The target was a bacterial DUF2218 domain-containing protein: MTTVRADVRTDTPARWAKQLASHLGRKLTQEETPSGPQVVMDGEHGSARCLMDTTRPDVLRLEVEGSSPEVAERLTHVVGSHLERFGQKAGLVVEWHTP

The starting binder was a nanobody, numbered sequentially like the target: QVQLQESGGGLVQAGGSLRLSCTTSGFIDDLYILSWFRQAPGEEREFVGAIYGVIDMTDYADSVKGRFTISRDNAKNTFYLQMNSLKTEDTAVYYCARLRSYTGKGEDDVWGQGTQVTVSS

Structure prediction before any mutation:
């Protein structure tokens, strides 16, 4: 199991999480959790999920957990690129790290 | 290192069509995002559309949705931007890119040199 995290500073974490999960839900399984929406990527190379944690008002916490480092990295690129594109004018920065 | 080269730019009348090509020097893994961006004089570079190979999805900026289509031909190491119903506001230098990091500081991101598209009224 590989876990990667990004804390994205924003005044509107729930709005970004909703937009991101809804958009990725076109191809990925979308789920709700007590901490926020989650997307799941399943495939022949393994599985990964990204929790979009909105429990704090000034940060969107992205937490990717994958069955392998490779599959986790794949989902971080998908999630990060979409969020930065959506939030370009708001200056959103997605930087991934191992917690 | 993979290199990207745009081609197919030029002058076209409003309402016309143009297809841009991005030829890559080698195969690009599905982990990477294959993208088109554009930049008009005095403006910041803006997203046009992309192929997200990991999840088999294409996506487009709202301003081009329904008019532009991205496609890929792996046998030719090329991906395309088909631009239909062109408007004068589509005038820009168009760039193709292979992206791995979306932070804007990606060490593994590769950009083409750009091709001019000019749409006359």

The site was largely helical, with nonpolar side chains set among histidines and charged residues. The binder's CDR2 loop laid Val54 and Ile55 over the target's Met41 and Val78, while binder Asp59 formed salt bridges with target Arg26 and Arg85. CDR1 rested against target Arg74 and His77, and CDR3 paired its Arg100 with target Glu73. All structures here were computed models, and all outcomes were predictions drawn from them, not measurements.

## Variant 1: three swaps in CDR3

Changing binder serine 101 to asparagine, tyrosine 102 to arginine and glycine 104 to glutamate put the variant far behind the start in the prediction. Tyr102 had lain against target Ser81, Glu84 and Arg85, while the other two made little or no contact. No reliable pose emerged. The new arginine may have been repelled by target Arg85, but no swap was isolated.

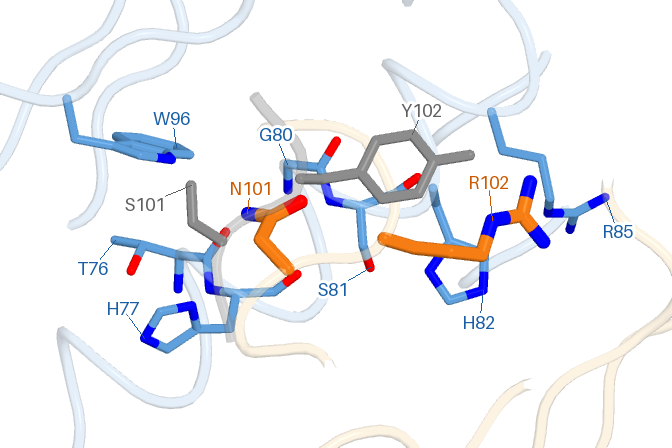
Tyrosine 102 to arginine and serine 101 to asparagine on the earlier pose, with old side chains gray, new ones orange and target residues, including Ser81 and Arg85, blue. Only one of the repeated predictions is pictured each time, with dashes for its possible hydrogen bonds; the description keeps to bonds found in a majority of the models.

## Variant 2: positions 101 and 102

With serine 101 to aspartate and tyrosine 102 to serine, predicted binding was essentially unchanged. Ser102 traded the ring's broad packing for closer attention to target Ser81, including hydrogen bonds, and binder Asp30 gained a salt bridge to target Arg74. Asp101, however, sat near the like charge of target Glu84. Gains and losses perhaps cancelled, and the start remained the current lead.

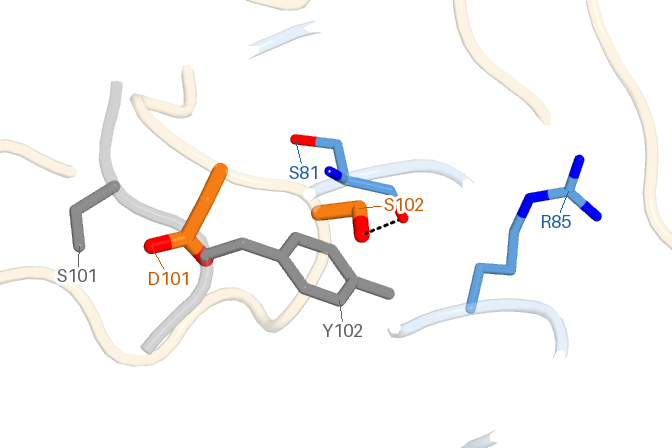
Tyrosine 102 to serine and serine 101 to aspartate, overlaid on the new pose beside target Ser81 and Arg85.

## Variant 3: arginine at 52

Swapping tyrosine 52 to arginine gave a design predicted to bind more weakly. The tyrosine had rested on target His82, and the variant could not be placed with confidence. A flexible cation was probably a poor substitute for a ring on this arginine-rich surface.

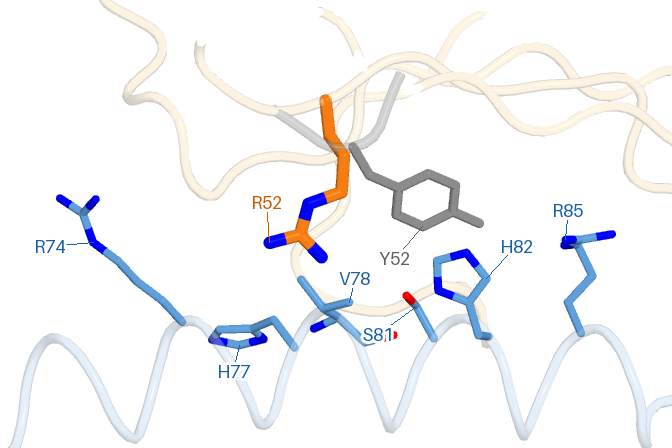
Tyrosine 52 to arginine on the earlier pose, near target Ser81, His82 and Arg85.

## Variant 4: positions 59, 102 and 103

The modelled interface deteriorated sharply with aspartate 59 to threonine, tyrosine 102 to threonine and threonine 103 to tryptophan. Asp59 had hydrogen-bonded to target His23 besides making its salt bridges, which neutral threonine could not replace. The Tyr102 ring also went, and bulk arrived where Thr103 had grazed target Glu84. No dependable pose resulted, and the three effects could not be separated.

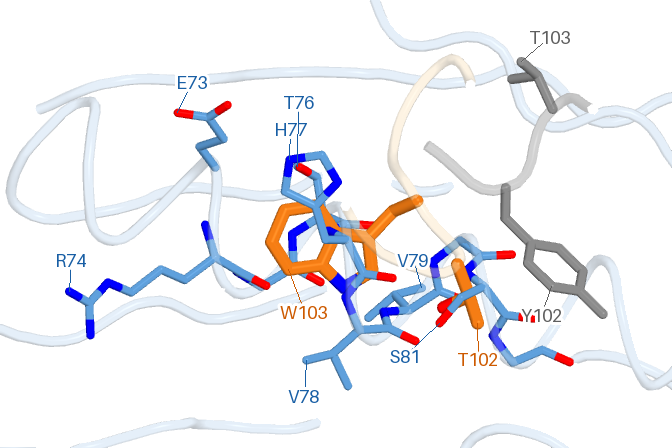
Tyrosine 102 to threonine and threonine 103 to tryptophan on the earlier pose, along target Glu73 to His82.

## Variant 5: two swaps in CDR1

Leucine 31 to phenylalanine with isoleucine 33 to leucine came out about level in the prediction. Phe31 kept target Arg74, reached Glu73 and exchanged packing on His77 for a backbone hydrogen bond. Leu33 settled against that histidine, which isoleucine had only brushed. These alternative nonpolar shapes seemed tolerated, but neither was carried forward.

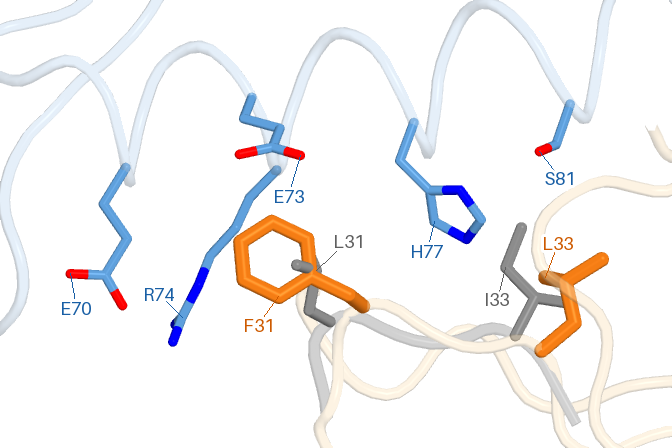
Leucine 31 to phenylalanine and isoleucine 33 to leucine, facing target Glu73, Arg74 and His77.

## Variant 6: lysine at 52

Tyrosine 52 to lysine fell behind the current lead in the prediction. The ring that had met target His82 was again removed, and the pose was uncertain. Two cations with the same result suggested a preference for a neutral aromatic side chain.

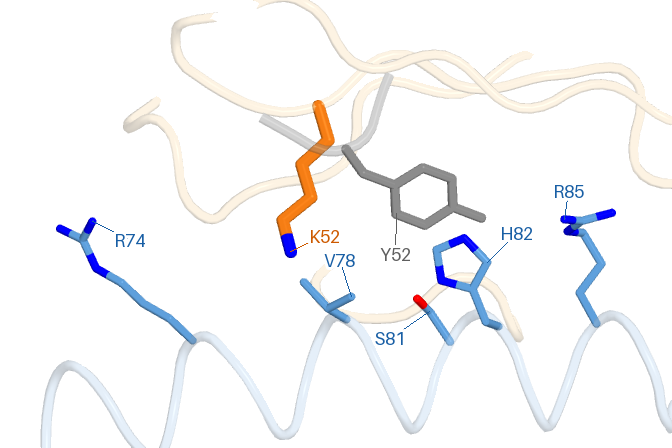
Tyrosine 52 to lysine on the earlier pose, near target Val78, Ser81 and His82.

## Variant 7: isoleucine at 57

After the single swap of methionine 57 to isoleucine, the binder was predicted to bind far more tightly and became the current lead. Methionine had touched target Arg26, Lys27 and His82, whereas isoleucine nestled against His23, Leu24 and Lys27. Its compact, branched shape plausibly suited this patch and lost less freedom on binding.

Elsewhere, binder Asp30 gained a salt bridge to target Arg74, and binder Leu31 a backbone hydrogen bond to target His77. Hydrogen bonds from binder Asp56 to target Lys27 and binder Asp59 to target His23 were lost.

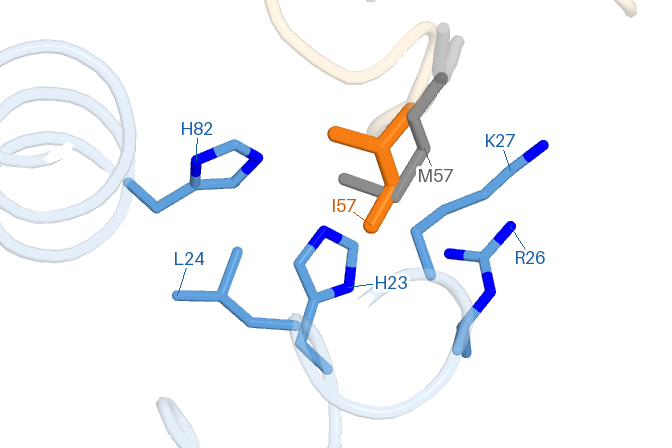
Methionine 57 to isoleucine among target His23, Leu24, Arg26, Lys27 and His82.

## Variant 8: positions 52 and 56

Combining tyrosine 52 to glycine with aspartate 56 to phenylalanine made predicted binding much weaker. In the current lead, Tyr52 covered target Ser81 and His82, while Asp56 scarcely reached target Lys27. Glycine would remove that packing and might loosen the loop, although the paired swaps and the lack of a trustworthy pose left the cause open.

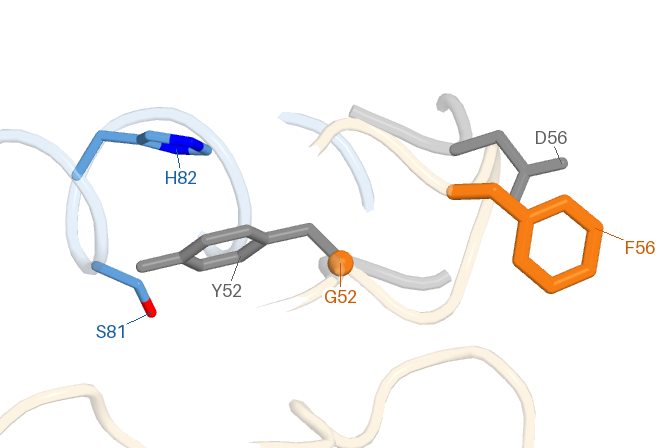
Tyrosine 52 to glycine and aspartate 56 to phenylalanine on the earlier pose, with target Ser81 and His82.

## Variant 9: positions 52 and 57

Tyrosine 52 to serine, together with isoleucine 57 to methionine, came out far behind in the prediction. Ser52 only skimmed target Val78 and His82, and binder Ile55 lost contact with target Met41. Met57 spread onto target Arg26 and His82, and binder Asp56 and Asp59 gained hydrogen bonds. These additions apparently could not repay the lost fit.

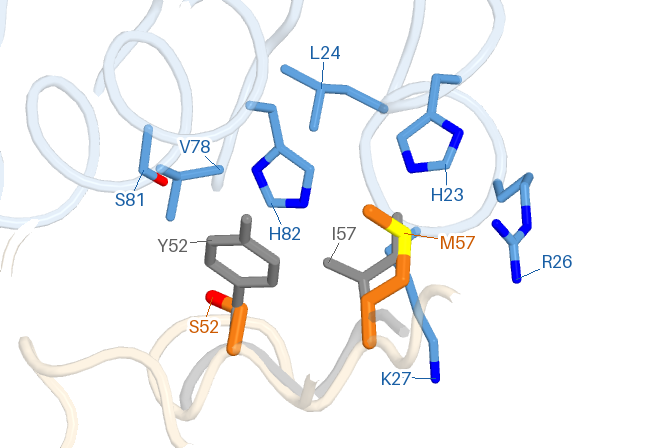
Isoleucine 57 to methionine and tyrosine 52 to serine, near target His23, Lys27, Val78 and His82.

## Variant 10: alanine at 54

Trimming valine 54 to alanine caused a large deterioration of the modelled interface. Valine had pressed against target Arg74 and Val78, which alanine hardly reached. Its extra methyl groups probably filled space beside the target's valine and the nonpolar stem of its arginine.

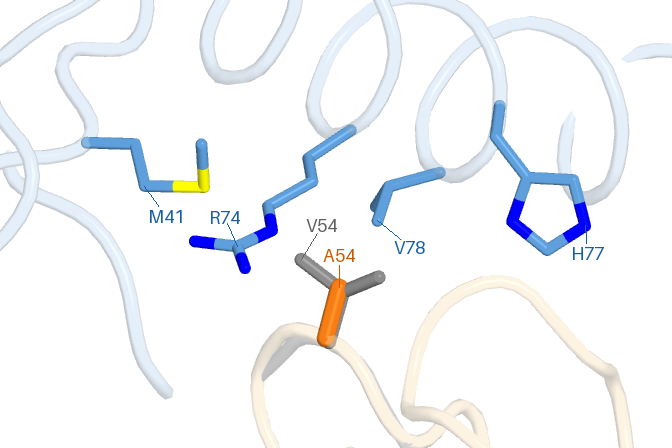
Valine 54 to alanine, facing target Met41, Arg74, His77 and Val78.

## Variant 11: positions 31, 56 and 57

A variant carrying leucine 31 to isoleucine, aspartate 56 to asparagine and isoleucine 57 to methionine was predicted to bind far more weakly. Ile31 kept target Arg74 but lost His77, while Asn56 made a backbone hydrogen bond to target Lys27. Met57 gave up target His23 and Leu24 for its original partners. Given variant 7, that reversal likely contributed.

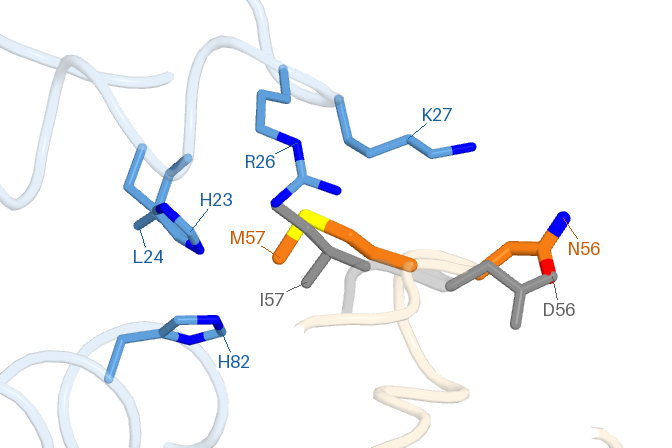
Isoleucine 57 to methionine and aspartate 56 to asparagine, beside target His23, Leu24 and Lys27.

## Variant 12: glycine at 99

Leucine 99 to glycine left the design far behind in the prediction. Neither residue held a steady contact with the target, and binder Tyr52 even gained contacts with target His77 and Val78, so the interface did not explain the result. Leucine may have supported the shape of CDR3.

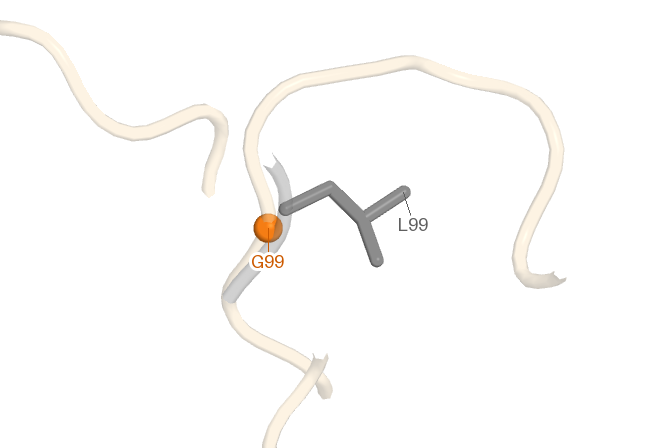
Leucine 99 to glycine, with no target residue near enough to draw.

## Variant 13: positions 53, 105 and 107

With glycine 53 to proline, lysine 105 to tyrosine and glutamate 107 to proline, the modelled interface improved, and all three swaps entered the current lead. None of these positions steadily touched the target before or after. Binder Leu31 nevertheless reached target Glu73, and binder Asp56 regained its backbone hydrogen bond to target Lys27. Prolines restrict the backbone and may have steadied the loops, but no single swap could be credited.

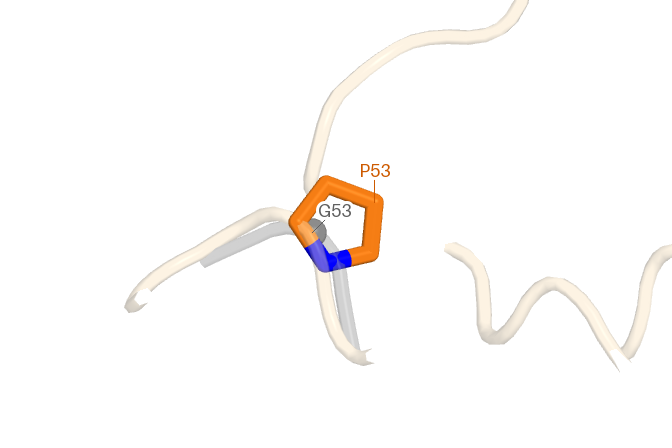
Glycine 53 to proline, with no target residue within drawing range.

## Variant 14: positions 54 and 99

Pairing valine 54 to alanine with leucine 99 to glycine led to much weaker predicted binding. Val54 had still been resting on target Arg74 and Val78, with Leu99 out of steady contact, and the variant found no convincing pose. Each swap had been costly alone, and the newly altered loops did not rescue the pair.

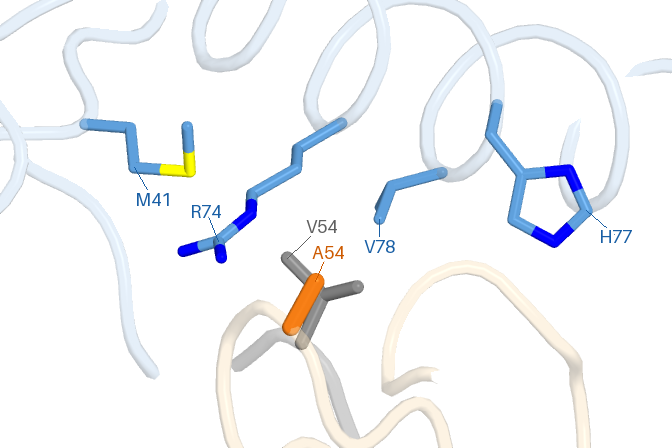
Valine 54 to alanine, shown with target Met41, Arg74 and Val78.

## Variant 15: phenylalanine at 57

On changing isoleucine 57 to phenylalanine, the modelled interface deteriorated greatly. The ring kept target Leu24 and Lys27 but exchanged His23 and Arg26 for His82, and the pose shifted. Despite new hydrogen bonds from binder Asp59, the binder's Asp30, Tyr52 and Val54 lost target Arg74, Ser81 and Val78, respectively. The rigid ring was probably too bulky to fit without disturbing other contacts.

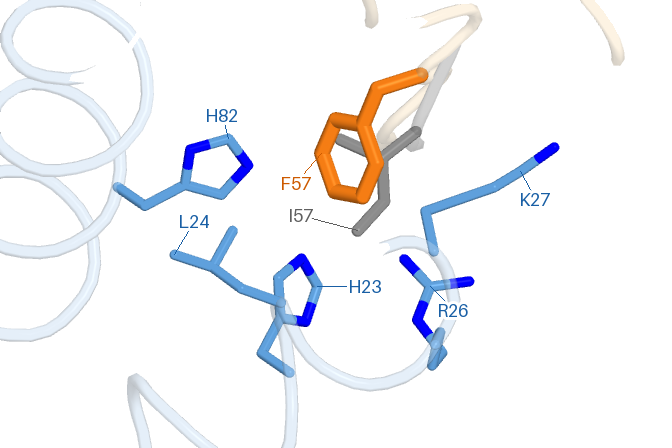
Isoleucine 57 to phenylalanine among target His23, Leu24, Lys27 and His82.

## Variant 16: positions 34 and 104

Leucine 34 to tyrosine with glycine 104 to valine came out ahead in the prediction, and both were kept. Neither position made steady target contact in either form, suggesting an indirect effect on loop shape. Binder Ile33 gained packing on target Ser81, binder Tyr52 reached target Val78, and binder Thr58 formed a backbone hydrogen bond to target His23. Binder Ile55, Ile57 and Asp59 each gave up some packing.

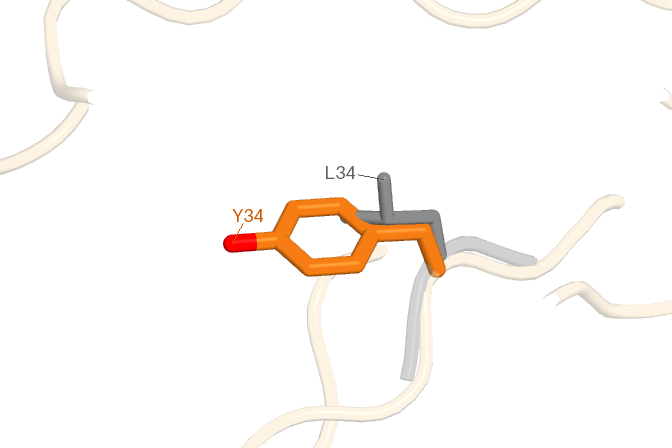
Leucine 34 to tyrosine, with no target residue close enough to appear.

## The resulting design

Variant 16 was the best overall, predicted to bind far more tightly than the start through a confidently modelled interface. It carried Tyr34, Pro53, Ile57, Val104, Tyr105 and Pro107.

Its sequence was: QVQLQESGGGLVQAGGSLRLSCTTSGFIDDLYIYSWFRQAPGEEREFVGAIYPVIDITDYADSVKGRFTISRDNAKNTFYLQMNSLKTEDTAVYYCARLRSYTVYGPDDVWGQGTQVTVSS

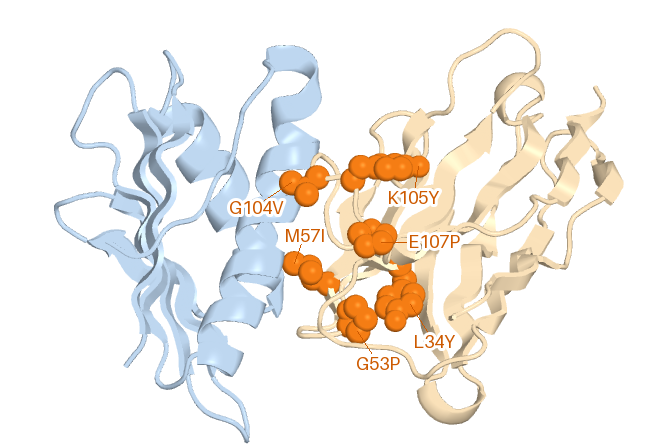
The whole final complex, with the target pale blue, the binder pale orange and side chains that differ from the start as orange spheres.

The predictions favored a closely fitted, largely nonpolar CDR2. Branched Ile57 lay against target His23, Leu24 and Lys27, aromatic Tyr52 over target Val78, Ser81 and His82, Val54 against target Arg74, and Ile55 on target Leu28 and Met41. Binder Leu31, Ile33 and Tyr102 extended the packing and tolerated some alternatives. Around them, binder Asp30, Asp59 and Arg100 complemented target Arg74, Arg85 and Glu73, respectively, although none of those charges was tested alone.

Away from direct contact, the predictions favored keeping Leu99 and adopting the two groups of swaps that may have shaped the loops. They disfavored methionine or phenylalanine at 57, a positive charge at 52, alanine at 54 and glycine at 99, as well as both combinations that put a small residue in place of Tyr52.